The target is a bacterial protein containing a calcineurin-like phosphoesterase domain. Its site is a patch of histidine-rich loops and the helices beside them.

Target sequence: MAIFFTADTHFGHGNIIRLCNRPFESVEEMNDGLIARWNETVSAGDIVYHLGDFSFRNAEGADQYRSRLNGEIHLLAGNHDGKTVKYHADIFASVSDILQLKLERRRMVLCHYPMREWHGAYRGWWHLFGHVHGRLDSEPLGCSMDVGVDSNDYRPISFDKIAALFESRDNPFKRRV

Starting minibinder, 67 residues: GEMSEEEKAELKELRKIYREFFEEYFGDQAEESLKEIRSVEDAEYLFEFLMDIPINREKVREFLRRR

Computed backbone of the complex, before any changes:
């Protein structure tokens, strides 16, 4: 059992391809490509925290994308997940707006939105987020990062890879009085 | 249908605005982009998404100033 994080899949959202320069030629190619990369990374017994903006146009439903994805999925709702939560919440193992938890001895704050400061930032506790589609990647802030697909080769990122990235991460919060 | 005549007229105007925006800033076939805008709610969703990203927000603000 491994633990993964992702965000901003935006399944079914064809316009995101042009707006975020995703390397797909159609919404169908994007959906299939995102699902393939997810399933190459995540096994059926694994856990995924999806930090929001799962899919577009809830009438044809988050459930059709969910049924093709490996793992137990926990959703942190983003600003575009309202209809998904209202009509399809049962496809996720849990739904939260913000989640503070401990995984493999690491404390963290999970939220769709990047926080300027989070609980335990001074102590090196993690903050994982999405929403900004890689805009903040060039200016890392302590033990926080964008786990969205646009920042992570269009696939979920493992807990272990994040831990390795954060091992040497500068923490400016330790320099504050 | 399910939309009122007022909603249909609003959607038609919103689709026209989005066609002009995509033609100007993205240089792609606007009809493909418009396929996702089937209701006023879809147009509002797309607006929110554009405003979430600074580079797109700047394009939207510039476009609207000229209108």
């Amino acid at each position: 059992m491994a633990i993964f994080f992702t965000a901003d899949t935006h399944f079914g959202h064809g316009n995101i391809i042009r707006l975020c320069n995703r390397p797909f030629e159609s919404v169908e190619e994007m959906n299939d490509g995102l699902i393939a990369r997810w399933n190459e990374t995540v096994s059926a017994g694994d856990i995924v925290y999806h930090l929001g903006d799962f899919s577009f146009r809830n009438a044809e439903g988050a459930d059709q994308y969910r049924s093709r994805l490996n793992g137990e999925i926990h959703l942190l709702a983003g600003n575009h997940d309202g209809k998904t939560v209202k009509y399809h919440a049962d496809i996720f193992a849990s739904v939260s707006d913000i989640l503070q938890l401990k995984l493999e001895r690491r404390r963290m704050v999970l939220c769709h939105y990047p926080m300027r400061e989070w609980h335990g930032a001074y102590r090196g506790w993690w903050h994982l987020f999405g929403h900004v589609h890689g805009r903040l990647d060039s200016e890392p802030l302590g033990c926080s990062m964008d786990v969205g697909v646009d920042s992570n080769d269009y696939r979920p990122i493992s807990f272990d890879k994040i831990a390795a990235l954060f091992e040497s991460r500068d923490n400016p919060f330790k320099r504050r009085v | 249908g399910e939309m009122s005549e007022e909603e249909k007229a609003e959607l038609k105007e919103l689709r026209k605005i989005y066609r002009e925006f995509f033609e100007e800033y993205f240089g792609d076939q606007a009809e493909e982009s418009l396929k996702e805008i089937r209701s006023v709610e879809d147009a509002e969703y797309l607006f929110e998404f554009l405003m979430d990203i600074p580079i797109n927000r700047e394009k939207v603000r510039e476009f609207l100033r000229r209108r």

The target's loops supply His10, His13, His80, His131 and His133, along with Asp53, Phe56, Arg57 and Asn79. Its helices add polar Asn15, nonpolar Ile16, Leu19 and Cys20, and positively charged Arg18, Lys83 and Arg135. Every structure and binding outcome here is computed rather than measured.

The starting sequence is the initial working design, and the first edits to it are p.Ser33Leu and p.Lys35Met in helix 2. Binder Ser33 hydrogen-bonds to target Asn15 and Arg18, while Lys35 grazes target Arg57. For this pair, predicted binding is lower, and both are dropped. No reliable placement emerges; losing the serine hydroxyl may contribute.

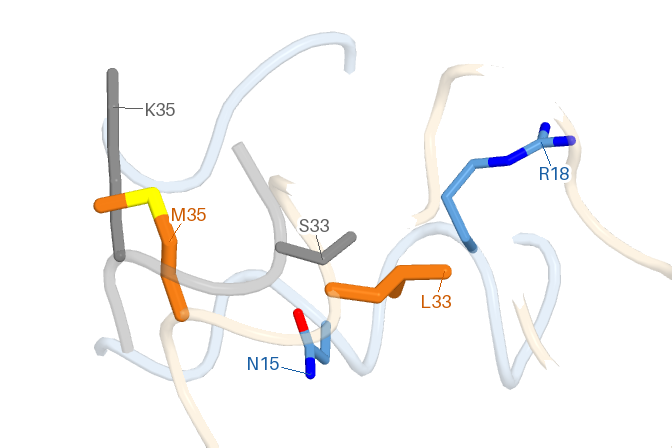
The p.Ser33Leu and p.Lys35Met edits near target Asn15 and Arg18, with old side chains gray, new ones orange and target residues blue. Here and below, any dashes link polar atoms that lie close in one sampled model; the text goes by what most predictions agree on, which may be fewer bonds.

The next design pairs p.Glu32Lys in helix 2 with p.Leu50Gln in helix 3. Glu32 has no stable target contact, and Leu50 rests against target Leu19. Under these edits, predicted affinity goes down sharply, and neither is kept. The pose is uncertain, but a polar amide plausibly suits Leu19 less well than leucine does.

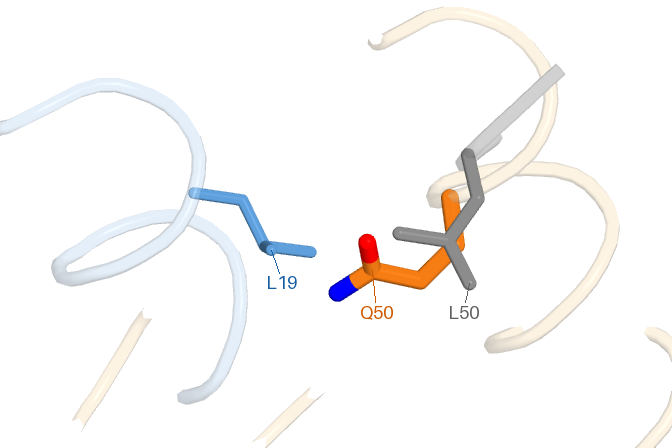
The p.Leu50Gln edit beside target Leu19, overlaid on the earlier pose.

Edits p.Phe22Tyr and p.Phe49Trp enlarge two rings. Phe22 in helix 1 brushes target Asn15; Phe49 in helix 3 nestles among target His10, His13, Ile16, Leu19, Cys20 and His133. Modelled binding by this variant trails that of the working design, which stands. There is no dependable pose, though tryptophan may be too bulky for that pocket.

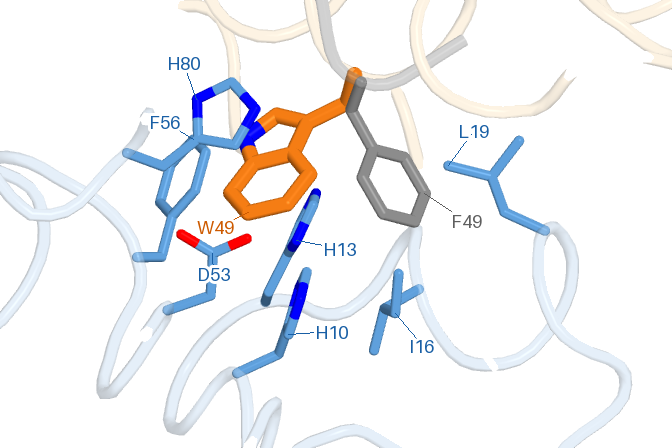
The p.Phe49Trp edit among target His10, His13, Ile16 and Leu19.

Next come p.Ile37Val, in the loop after helix 2, and p.Tyr45Phe in helix 3. Ile37 grazes target Arg57, and Tyr45 lies against target His13, Phe56 and His80. For these edits, computed binding is lower, so both are discarded. The new contacts are uncertain, and either the missing hydroxyl or the smaller loop residue could matter.

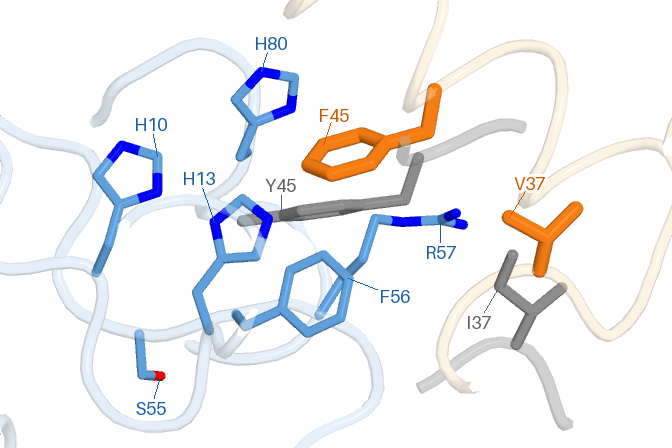
The p.Tyr45Phe and p.Ile37Val edits with target His13, Phe56, Arg57 and His80.

Edits p.Ile37Leu and p.Leu46Val alter light contacts: Ile37 with target Arg57, and helix 3's Leu46 with target His13, Asn15 and Leu19. Under this pair, expected affinity goes down, and the working design stays. The binder is not placed reliably; valine's poor fit to helices is one possible cause.

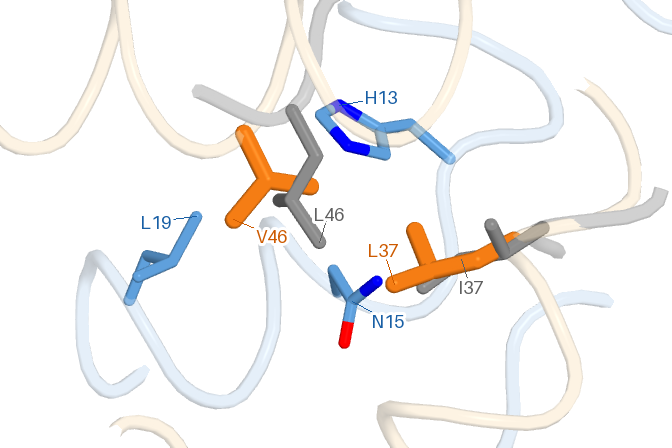
The p.Leu46Val and p.Ile37Leu edits with target His13, Asn15 and Leu19.

Another design combines p.Leu46Asn and p.Ile53Leu in helix 3. Leu46 skims target His13, Asn15 and Leu19, while Ile53 leans on target His133. Predicted binding by this variant surpasses that of the working design, which it replaces. Asn46 hydrogen-bonds to His13 and Asn15, and Leu53 reaches Leu19 as well as His133. Satisfied polar groups and wider packing could each help. Together they apparently outweigh binder Ser33 losing its bond to target Arg18 and binder Asp52 nearing the like-charged target Asp53.

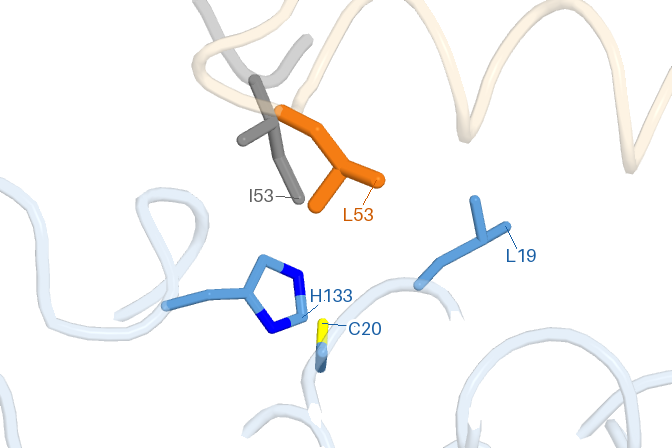
The p.Ile53Leu edit with target Leu19, Cys20 and His133.

On that background come p.Ser33Arg and, in helix 4, p.Arg57Val. Ser33 hydrogen-bonds to target Asn15, and the binder's Arg57 sits near the like-charged target Arg135. For these edits, predicted binding is lower, and neither stays. No clear pose results, but replacing the small serine may cost more than relieving the repulsion gains.

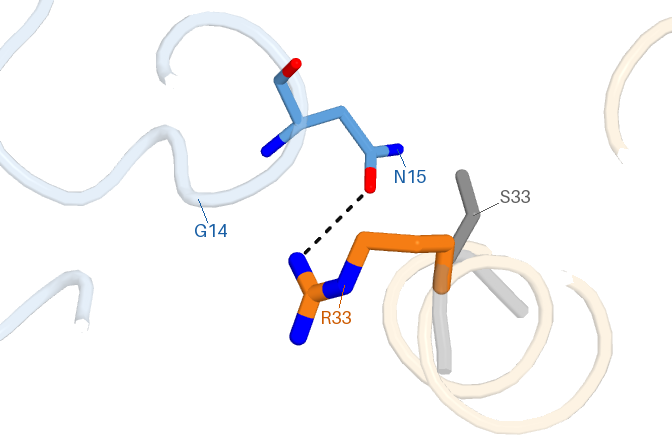
The p.Ser33Arg edit near target Gly14 and Asn15.

Edits p.Tyr18His and p.Phe26Trp lie in helix 1, where Tyr18 brushes target Asn15 and Phe26 covers target Leu19. Under them, modelled affinity goes down, and both are dropped. With the placement uncertain, contacts do not explain the result.

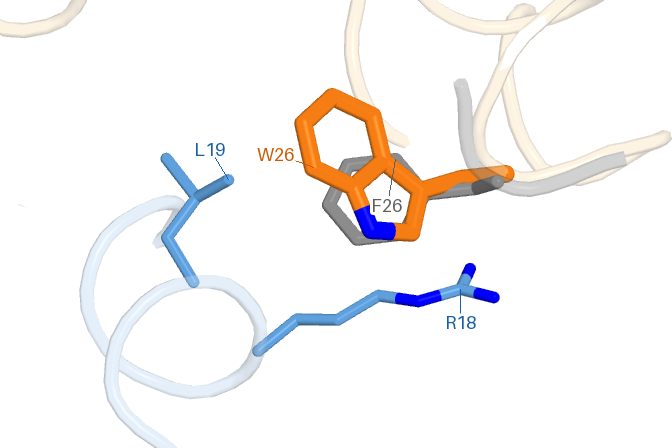
The p.Phe26Trp edit by target Arg18 and Leu19, overlaid on the earlier pose.

The following design carries p.Glu36Asp and p.Asp52Asn. Glu36 in helix 2 hydrogen-bonds to the backbone of target Gly14 and Asn15 and to the Asn15 side chain. Asp52 in helix 3 bonds to target Asn79 and His80, touches His131 and lies near Asp53. Predicted binding by this variant resembles that of the working design, which is retained. Asp36 keeps the backbone bonds but loses the side-chain one. Asn52 trades its contacts for target Arg135, and binder Leu53 and Pro54 lose their packing, while Tyr45 and Asn46 gain some. Reduced charge repulsion may help offset the losses.

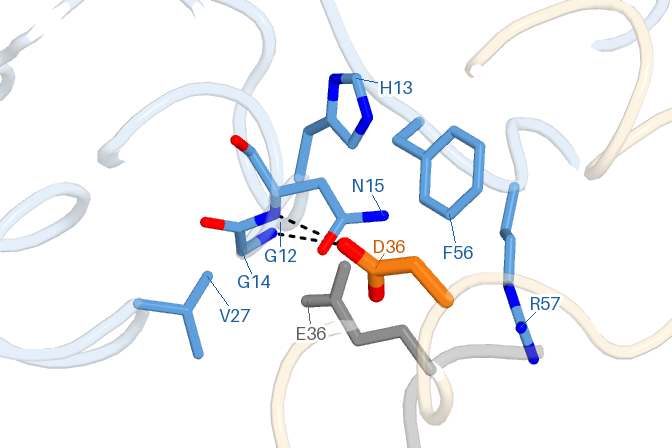
The p.Glu36Asp edit with target Gly14, Asn15, Phe56 and Arg57.

Next are p.Arg38Lys and p.Tyr45Asp. Loop residue Arg38 lies near the like-charged target Arg57; Tyr45 hydrogen-bonds to target His10 and contacts His13, Ser55, Phe56 and His80. For this pair, computed binding is lower, and it is set aside. Lys38 makes no lasting contact. Asp45 forms a salt bridge with target Arg57 and a hydrogen bond to His80, but no longer reaches His10, His13 or Ser55. The new charge pair probably cannot replace the ring's broad coverage.

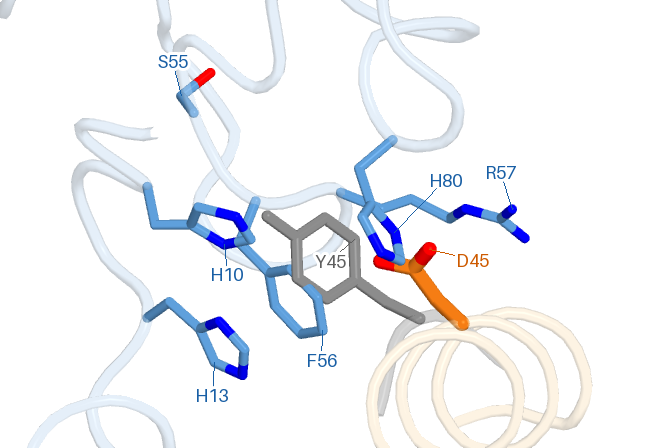
The p.Tyr45Asp edit among target His10, His13, Phe56, Arg57 and His80.

Edits p.Glu48Lys and p.Phe49Tyr change neighbours in helix 3. Glu48 touches target His80, and Phe49 fills its histidine-lined pocket. Under these edits, predicted affinity goes down, leaving the working design unchanged. No trustworthy pose emerges; either the reversed charge or a buried hydroxyl could be responsible.

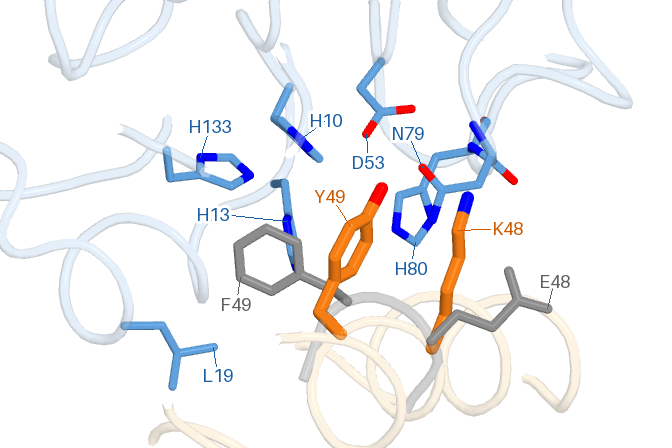
The p.Phe49Tyr and p.Glu48Lys edits near target His10, His13, His80 and His133, overlaid on the earlier pose.

Another design joins p.Ser33Leu with p.Glu36Lys. Both original residues bond to target Asn15, and Glu36 also engages target Gly14, Phe56 and Arg57. Modelled binding by this variant falls far behind that of the working design, and it is discarded. The pose is unresolved, but backbone amides at the start of a target helix should favor an acid, and lysine cannot accept their hydrogen bonds.

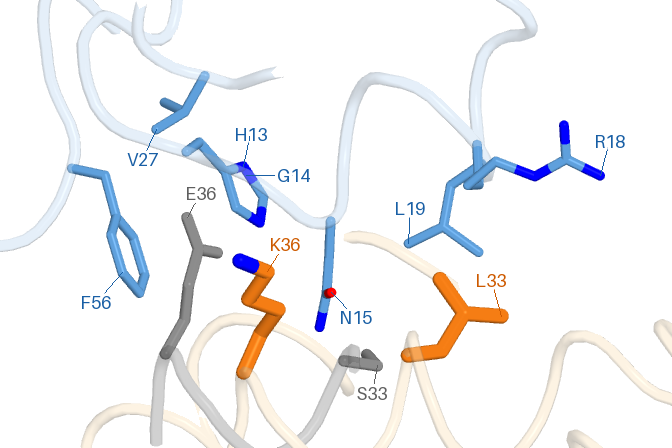
The p.Glu36Lys and p.Ser33Leu edits with target Gly14, Asn15, Arg18 and Phe56.

Edits p.Phe22Asp and p.Pro54Gln concern residues resting on target arginines: Phe22 on Arg18, and Pro54, in the loop after helix 3, on Arg135. For this pair, predicted binding is much higher, and it becomes the working design. Asp22 has no stable target contact, while Gln54 still lies against Arg135. Binder Leu53 gains target Cys20, binder Arg57 no longer sits near Arg135, and Ser33 loses one bond to target Asn15. A more flexible loop may let this end settle better, though the contacts explain so large a gain only partly, and neither edit can be credited alone.

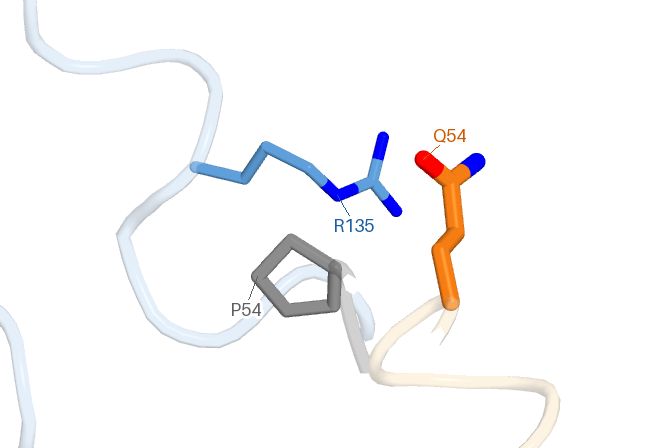
The p.Pro54Gln edit beside target Arg135.

From there come p.Glu48Asp and p.Gln54Pro. Glu48 now hydrogen-bonds to target Asn79 and touches His80, and Gln54 contacts target Arg135. Under these edits, expected affinity goes down sharply, and both are rejected. Asp48 only grazes His80, and Pro54 only grazes Arg135. Binder Arg57 again approaches Arg135, and binder Asp28 loses a salt bridge to target Arg18. This fits a cost for proline, but the shorter acid's lost reach could matter as much.

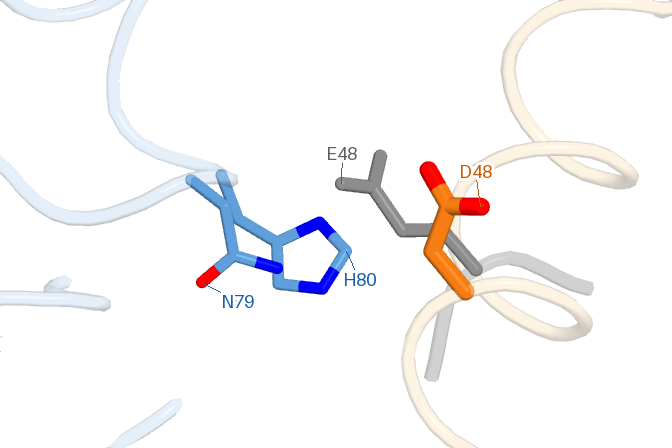
The p.Glu48Asp edit near target Asn79 and His80.

Edits p.Leu34Val in helix 2 and p.Phe47Leu in helix 3 replace residues without stable target contacts. Predicted binding by this variant resembles that of the working design, which is kept. Neither new side chain engages the target, which probably explains the tolerance despite a few contact shifts elsewhere.

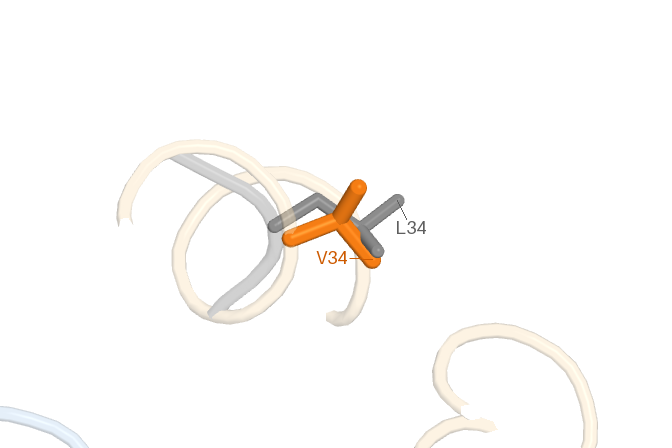
The p.Leu34Val edit, with no target residue close enough to draw.

The best design overall carries p.Phe22Asp, p.Leu46Asn, p.Ile53Leu and p.Pro54Gln. It is predicted to bind far better than the start, with a confidently modelled interface.

Final sequence: GEMSEEEKAELKELRKIYREFDEEYFGDQAEESLKEIRSVEDAEYNFEFLMDLQINREKVREFLRRR

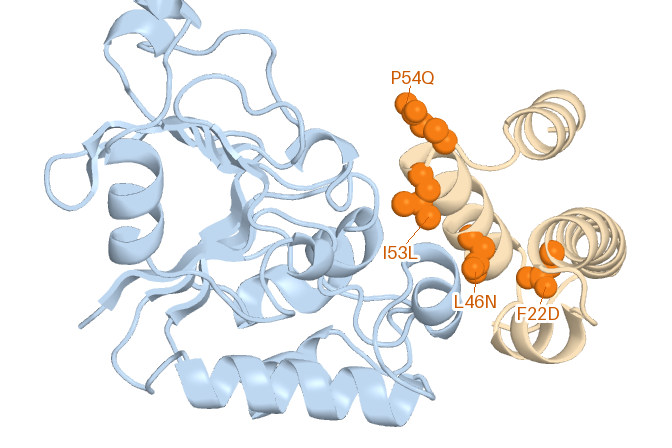
The final complex, with the target pale blue, the binder pale orange and side chains changed from the start as orange spheres.

The predictions favor an interface built on binder helix 3. Phe49 fills the pocket, Tyr45 spans target His10, His13, Phe56 and His80, and Asn46 offers an amide to target His13 and Asn15. Glu48 has the length to reach target Asn79, while nonpolar Phe26, Leu50 and Leu53 surround target Leu19. On helix 2, they favor a small polar Ser33 and an acid at 36 facing the target's Gly14 and Asn15 backbone. Binder Asp28, Glu41 and Asp42 pair with target Arg18, Lys83 and Arg57, respectively, and Gln54 is favored together with Asp22.

Because edits come in pairs, single-position lessons remain inferences. Within that limit, the predictions disfavor larger rings at binder positions 26 and 49, bulky residues at 33, lysine at 36 or 48, replacing Tyr45, glutamine at 50, and Asp48 combined with Pro54.